Editing a nanobody against a STAS domain-containing protein

A methionine on a helix, flanked by leucines and an arginine, marks this site on the target, a STAS domain-containing protein from an unclassified Actinomycetospora.

Target sequence: MTAPGDSAPSETSDGLRVTRSWESDRLVLVLRGDLDMDTLAIAQQEVTAAEGQAPPVLVLDLSQLAFVDSSGVRLVLLAQQEADDTSRRFAVRLGHGSTRRLFDMLGITARLEVLDDGEVSSP

Starting nanobody: QVQLVESGGGLVQPGGRLRLSCAASGFEVEGFVNQWYRQSPGTERELVAAIGSSGGRPDYGDSVKGRFTISRDNAKTTVYLEMNSLKPEDTATYYCSAFNIRDSYWGRGTQVTVSS

Folding the sequences together gives this model.
């Protein structure tokens, strides 16, 4: 199912930086900046490349994001689906800011394996 | 047919207030997370406010906390953004959205200009 407006024109560049590293058997992608319509292609490319490495665990670290919108959330959910489809483990780091609160509002936090959640979030 | 239509934007002086409306048709907003976000030319998109699908406390961007209020009227299928104490920095196109795990919808935006 295709949502309206998924491919908005980009007027802002370099709003997202993705770094990749291994932590034991986990391949970790750290996303910094904005995860939104303008940067979604960059994020998708990095996630697809990481999935191609078939890591035992793929981690998306979203705790450093300044902003995430619905397209970014959908990217995370699609990554979970891909991991389920390939019998691999997928986890996220959400941090304690607005990204965590958005995921909580969507009711999806309990459906994800969340790492690094050692602090009680403010309501 | 599914639509979100924003209205209520305009020109206002600093310290002023506006109420934006986001009218949904073709679906009920009560199944979705509803957001307002904004963007000015040459800037990154910014989350302004969000309200959850099944209740819970609204969330706000740091720059608008205490000044803006999001609410939802499920009977009218409309989401609102009450904006108080407006600043020149609030000048932007404001968009509403509705999404859940499967579906995402966006409006075309309404312009808010705060200028003395």
């Amino acid at each position: 199912m295709t949502a309206p407006g998924d491919s908005a024109p980009s007027e802002t560049s370099d709003g997202l930086r993705v770094t990749r590293s291994w932590e034991s058997d986990r391949l970790v992608l750290v996303l910094r900046g904005d995860l939104d319509m303008d940067t979604l292609a960059i994020a998708q490319q990095e996630v697809t490349a990481a999935e191609g490495q078939a890591p035992p665990v793929l981690v998306l670290d979203l705790s450093q994001l300044a902003f995430v919108d619905s397209s970014g959330v959908r990217l995370v959910l699609l990554a979970q689906q891909e991991a389920d489809d390939t019998s691999r483990r997928f986890a996220v780091r959400l941090g304690h800011g607005s990204t965590r609160r958005l995921f909580d509002m969507l009711g999806i936090t309990a459906r994800l394996e969340v790492l690094d959640d050692g602090e009680v979030s403010s309501p | 047919q599914v639509q979100l239509v924003e209205s209520g934007g305009g020109l206002v002086q600093p310290g002023g207030r506006l109420r934006l409306s986001c009218a949904a048709s073709g679906f009920e907003v009560e199944g979705f997370v509803n957001q307002w976000y904004r963007q000015s030319p040459g800037t990154e998109r910014e989350l302004v406010a969000a309200i959850g699908s099944s209740g819970g406390r609204p969330d706000y961007g740091d720059s608008v906390k205490g000044r803006f209020t999001i609410s939802r009227d499920n009977a009218k299928t409309t989401v609102y953004l009450e904006m108080n104490s407006l600043k020149p920095e609030d000048t932007a196109t404001y968009y509403c959205s509705a999404f859940n795990i499967r579906d995402s919808y966006w409006g075309r935006g309404t312009q808010v200009t705060v200028s003395s």

All structures and binding outcomes here are computed, not measured. Numbering is sequential along each chain, and every edit is in the nanobody, whose binding loops are CDR1, CDR2 and CDR3. The starting design is the first running best.

What do p.Ser53Tyr in CDR2 and p.Ser104Lys in CDR3 do? The candidate ranks far worse. The serines only graze target Met105 and Ser70, respectively. A larger side chain may not fit, but the candidate has no reliable pose to show it.

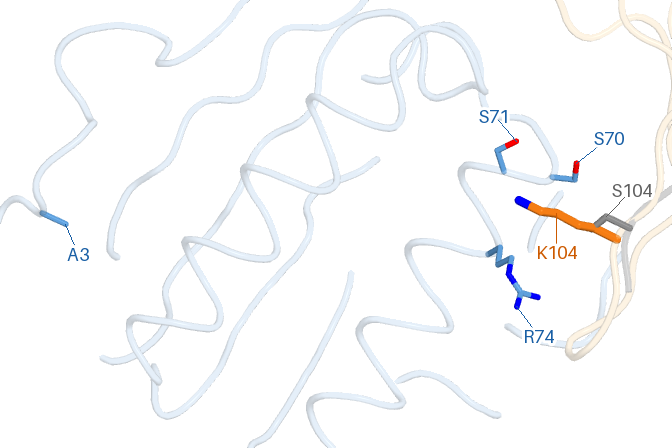
The p.Ser104Lys edit beside target Ser70 and Arg74, with the old side chain gray, the new one orange and target residues blue. Throughout, dashed lines are the polar contacts of just the one model drawn; only those that persist from model to model count as bonds in the text.

How do p.Ala50Val, p.Asp59Tyr and p.Phe99Ser fare? They are predicted to weaken binding. In CDR2, Ala50 rests on target Met105 and Asp59 forms a salt bridge with target Arg101. In CDR3, Phe99 covers target Ser70, Leu102 and Leu106. Removing both a charge pair and hydrophobic cover is plausibly costly.

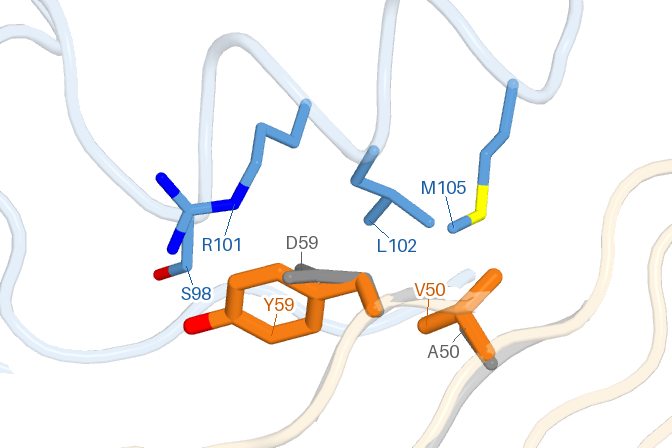
The p.Asp59Tyr and p.Ala50Val edits, overlaid on the earlier pose, near target Arg101 and Met105.

What about p.Val33Phe in CDR1, with p.Gly52Ile and p.Pro58Ile in CDR2? This candidate is less likely to bind, by the model. Binder Val33 nestles against target Met105 and Leu106, while the other two positions skim that methionine. No clear pose emerges, perhaps because the added bulk crowds the helix.

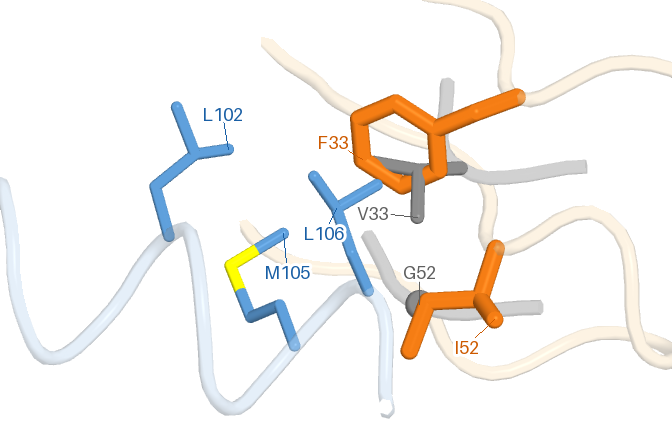
The p.Val33Phe and p.Gly52Ile edits with target Leu102, Met105 and Leu106.

What follows from p.Arg102Phe, p.Asp103Trp and p.Tyr105Trp in CDR3? The rank hardly moves, and the edits are not kept. None of the old residues has a lasting contact. Now the Phe102 backbone hydrogen-bonds to target Arg74, and the tryptophans lie along target Ala3, Pro4 and Gly5. That terminal stretch may be too flexible to reward contact.

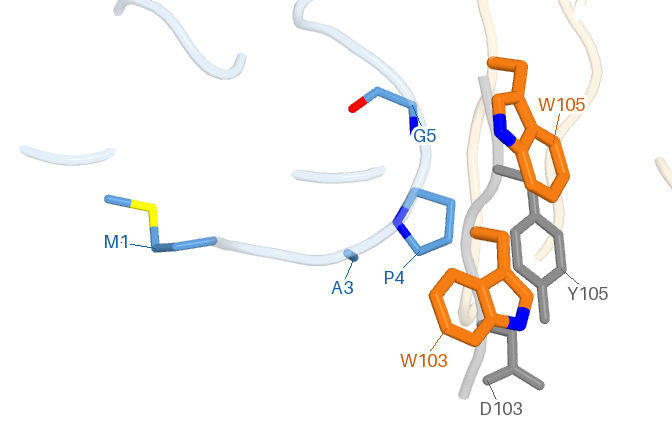
The p.Asp103Trp and p.Tyr105Trp edits with target Ala3, Pro4 and Gly5.

Where do p.Ser104Arg and p.Tyr105Leu leave the design? It ranks far worse. Binder Ser104 lies just within reach of target Ser70, and binder Tyr105 has no regular partner. The new pose is uncertain, but a long cation at position 104 is again a suspect.

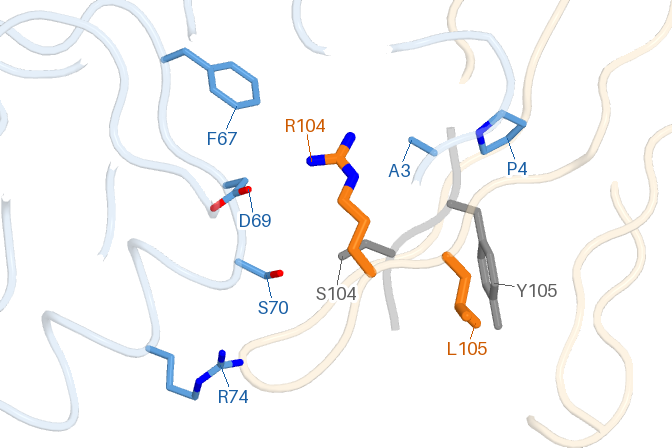
The p.Ser104Arg and p.Tyr105Leu edits with target Phe67, Asp69 and Ser70.

How does a candidate with p.Ser53Phe, p.Arg102Met and p.Tyr105Ile compare? It ranks about level and is set aside. In a shifted pose, Phe53 reaches target Leu106, the Met102 backbone bonds to target Arg74, and binder Ser104 gains hydrogen bonds to target Ser70. Ile105 stays unengaged. An aromatic ring can apparently fit at position 53, which points toward the lysine as the first candidate's problem.

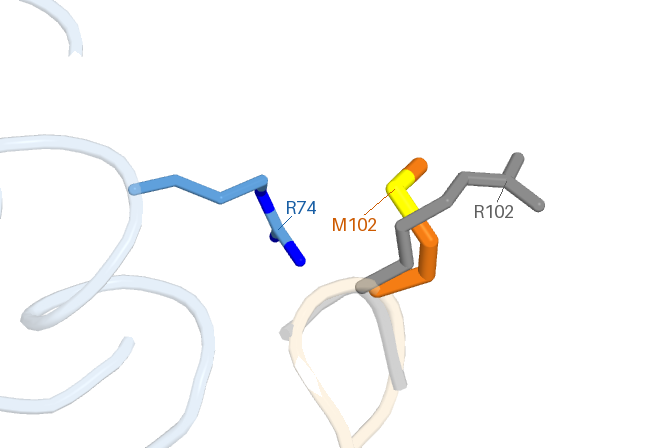
The p.Arg102Met edit beside target Arg74, with the old binder overlaid on the new pose.

What is the effect of p.Asp59Arg with p.Ser104Tyr? Binding is predicted to weaken sharply. The acid paired with target Arg101 becomes a like charge, and a large ring replaces the serine near target Ser70. Repulsion, crowding or both could explain the lack of a settled pose.

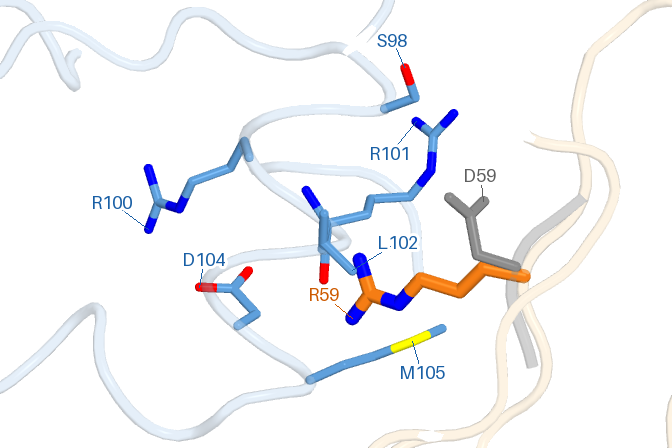
The p.Asp59Arg edit, overlaid on the earlier pose, near target Arg101 and Met105.

And p.Ala50Tyr, p.Phe99Ser and p.Tyr105Phe together? The candidate ranks worse. The alanine against target Met105 grows much larger, while the ring over target Leu102 and Leu106 gives way to a small polar group. Either might spoil the hydrophobic fit, though the new contacts cannot be placed reliably.

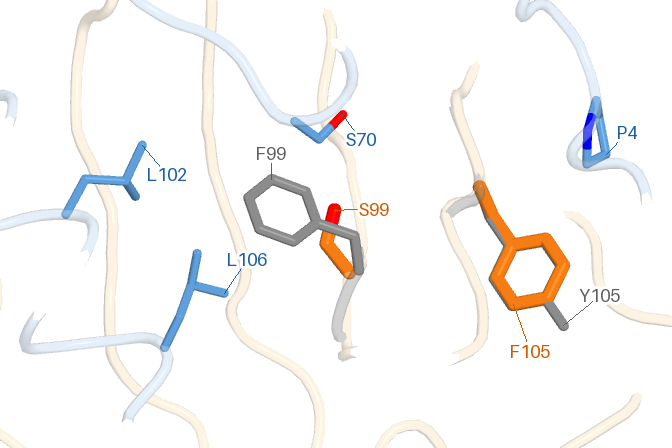
The p.Phe99Ser and p.Tyr105Phe edits, overlaid on the earlier pose, with target Pro4, Leu102 and Leu106.

What happens with p.Arg57Asp in CDR2 and p.Phe99Val in CDR3? This candidate ranks better and becomes the running best. Binder position 57 merely brushes target Met105 before and after. Of the ring's contacts, Val99 keeps only target Leu102, but binder Asn100 and Ser104 gain hydrogen bonds to target Ser70, and framework Leu47 meets target Ser98. A smaller hydrophobic residue may let CDR3 settle closer, although neither edit is tested alone.

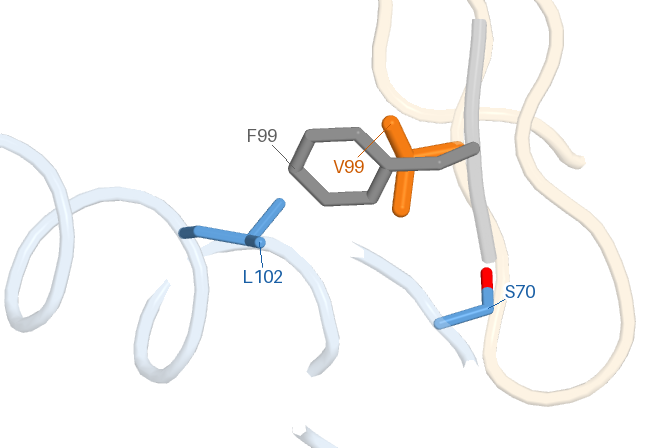
The p.Phe99Val edit near target Ser70 and Leu102, with the old binder overlaid on the new pose.

How do p.Val33Ala, p.Arg102Lys and p.Tyr105Ser affect that design? By the model, it becomes far less likely to bind. Binder Val33 spans target Leu102, Met105 and Leu106, whereas alanine reaches only the methionine. Lys102 preserves a backbone bond to target Arg74, and binder position 105 remains free. Binder Val99 picks up target Leu106, but binder Asn100 loses its bond to target Ser70. That loss and the thinner packing at position 33 are the likeliest causes.

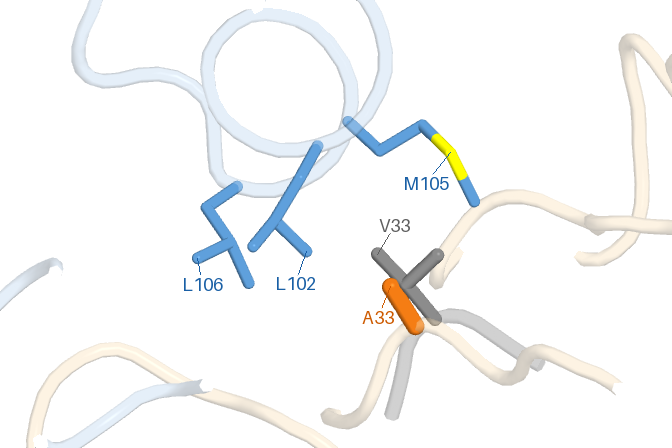
The p.Val33Ala edit with target Leu102, Met105 and Leu106.

What comes of pairing p.Asp59Arg with p.Tyr105Gln? The pair ranks far worse. No dependable pose results, but since binder Tyr105 has no stable contact to lose, suspicion falls on reversing the charge opposite target Arg101.

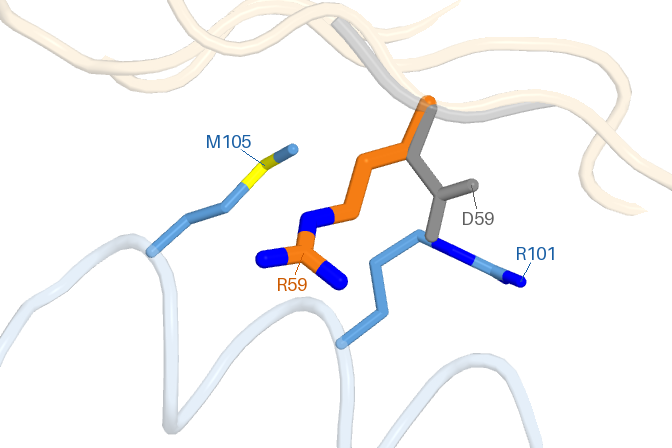
The p.Asp59Arg edit, overlaid on the earlier pose, beside target Arg101 and Met105.

How does the model treat p.Ile51Leu, p.Asp103Leu and p.Ser104Ile? It predicts much weaker binding. Ile51 in CDR2 scarcely meets target Met105, but the binder's Asp103 backbone bonds to target Ser70. Binder Ser104 sits against target Asp69 and bonds to that same serine through both backbone and side chain. Isoleucine has no hydroxyl, so this network probably suffers, though the new pose is unresolved.

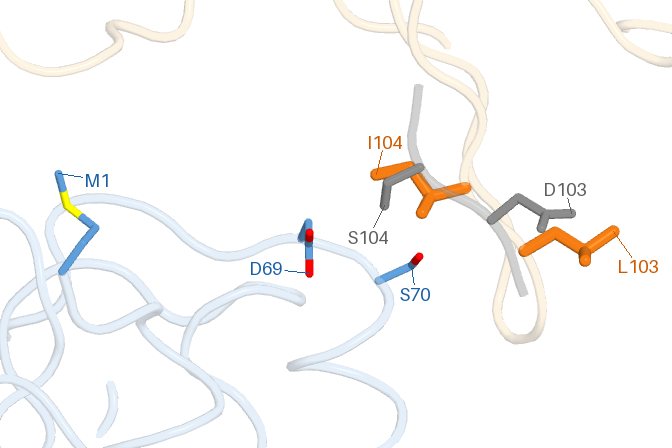
The p.Ser104Ile and p.Asp103Leu edits with target Asp69 and Ser70.

What do two CDR3 lysines, p.Asn100Lys and p.Ser104Lys, bring? The candidate ranks far worse. Both original residues hydrogen-bond to target Ser70, and with lysines the model finds no convincing pose. Nearby target Asp69 might seem to invite a positive charge, but the space appears to suit something short.

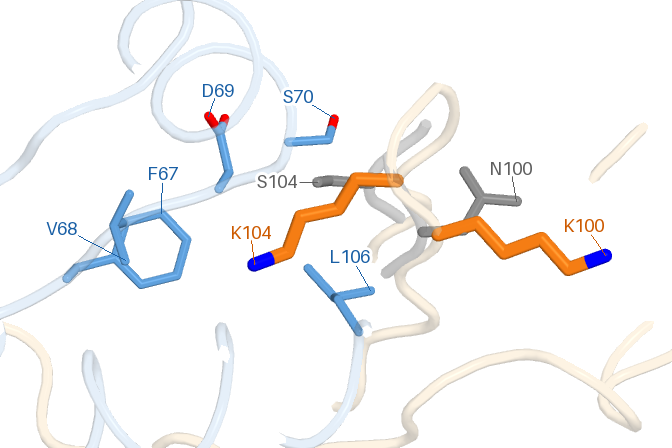
The p.Ser104Lys and p.Asn100Lys edits with target Phe67, Asp69 and Ser70.

What about p.Ile101Val, p.Asp103Asn and p.Ser104Thr in CDR3? They are predicted to strengthen binding, and all are carried forward. Binder position 101 trades contact with target Ile108 and a backbone bond to target Arg74 for packing against target Val73 and Leu77. Asn103 and Thr104 retain the bonds to target Ser70, with threonine preserving the hydroxyl. The gain may come from repacking around an intact polar network, but no single edit can claim it.

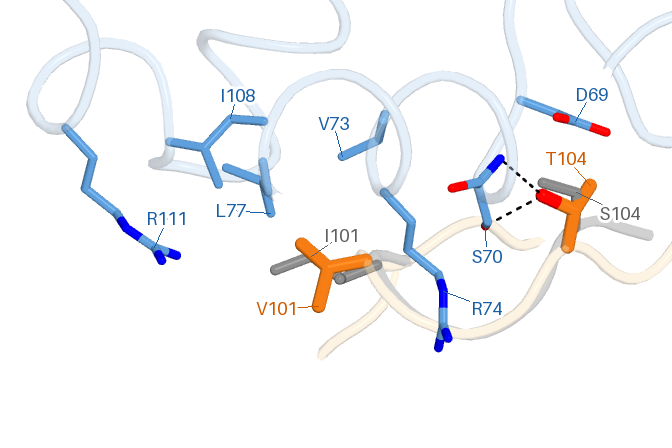
The p.Ile101Val and p.Ser104Thr edits with target Ser70, Val73, Leu77 and Ile108.

Where do p.Val29Leu, p.Pro58Thr and p.Asn100Ser place the next candidate? It ranks better and takes over as the running best. Binder position 29, in CDR1, still has no firm contact, position 58 still skims target Met105, and position 100 keeps its backbone bond to target Ser70. These contacts do not explain the gain.

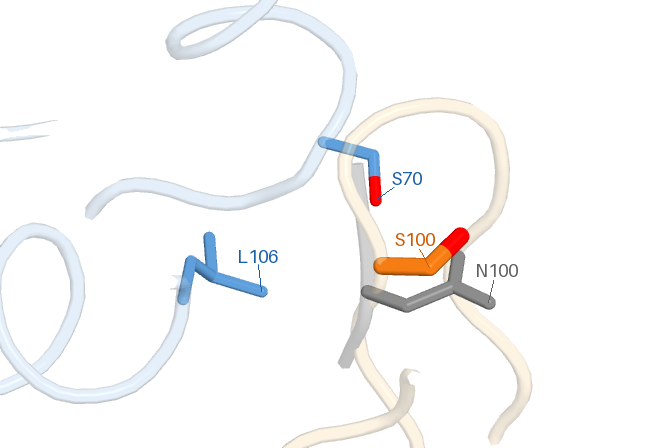
The p.Asn100Ser edit with target Ser70 and Leu106.

How do p.Ser53Trp, p.Val101Glu and p.Thr104Lys fare? The candidate is far less likely to bind, by the model. In the running best, Ser53 hydrogen-bonds to the backbone of target Met105, Val101 lies on target Val73 and Leu77, and Thr104 holds target Ser70. No trustworthy pose remains. Putting a charge on a hydrophobic patch and removing bonding hydroxyls could each contribute.

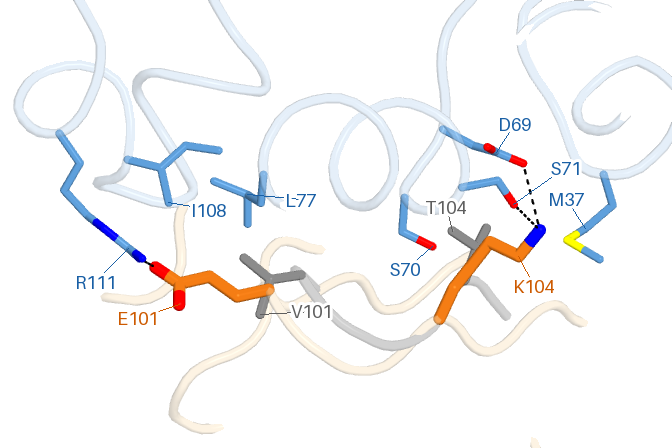
The p.Val101Glu and p.Thr104Lys edits with target Asp69, Ser70 and Leu77.

What results from p.Ser53Leu, p.Ser54Asp and p.Val101Ile? Predicted binding is essentially unchanged, so the running best stands. Leu53 swaps the hydrogen bond to target Met105 for packing against target Leu106, and binder position 54 stays out of steady contact. Ile101 returns to target Arg74 and Ile108. These look like roughly even trades.

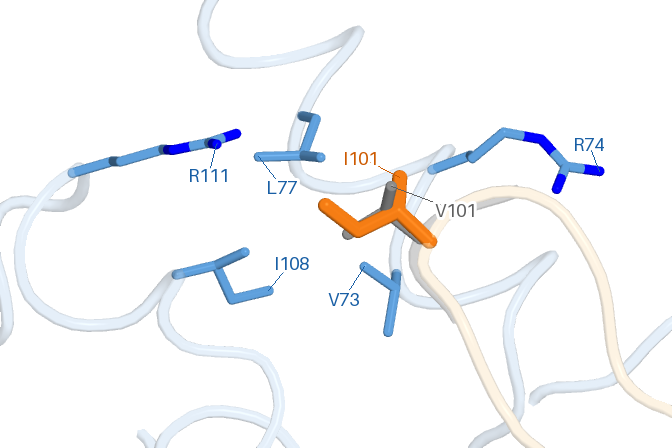
The p.Val101Ile edit with target Val73, Arg74, Leu77 and Ile108.

The overall best design carries p.Val29Leu, p.Arg57Asp, p.Pro58Thr, p.Phe99Val, p.Asn100Ser, p.Ile101Val, p.Asp103Asn and p.Ser104Thr. It ranks far better than the start, and its interface is predicted with confidence.

Final nanobody: QVQLVESGGGLVQPGGRLRLSCAASGFELEGFVNQWYRQSPGTERELVAAIGSSGGDTDYGDSVKGRFTISRDNAKTTVYLEMNSLKPEDTATYYCSAVSVRNTYWGRGTQVTVSS

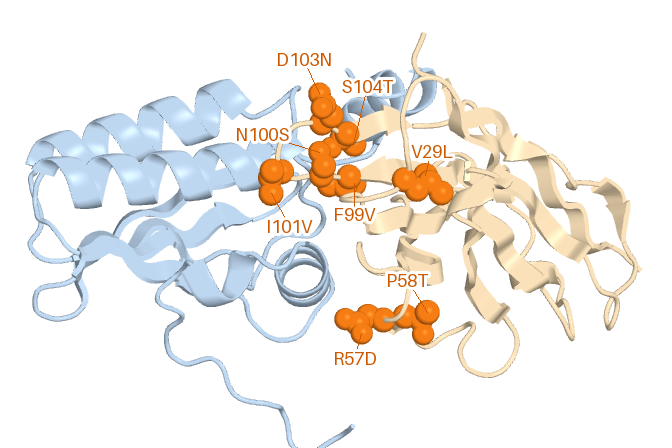
The final complex, with the target pale blue, the binder pale orange and side chains that differ from the start as orange spheres.

Because edits always come in groups, this target's preferences are inferred. The predictions favor compact hydrophobic side chains on its helices: binder Val33, Ala50 and Val99 over target Leu102, Met105 and Leu106, and valine or isoleucine at binder position 101. They also favor two polar anchors. One is binder Asp59 opposite target Arg101. The other is serine or threonine at binder position 104, which joins the backbones of positions 100 and 103 in holding target Ser70. In the final model, framework Tyr37, Arg45 and Trp106 also gather around target Phe67, with that arginine forming salt bridges to target Asp34 and Asp36.

Binder positions 53, 102 and 105 appear more tolerant. The predictions disfavor candidates with long or bulky residues at 104, arginine or tyrosine at 59, a size change at 33, added bulk at 50, serine at 99 or glutamate at 101.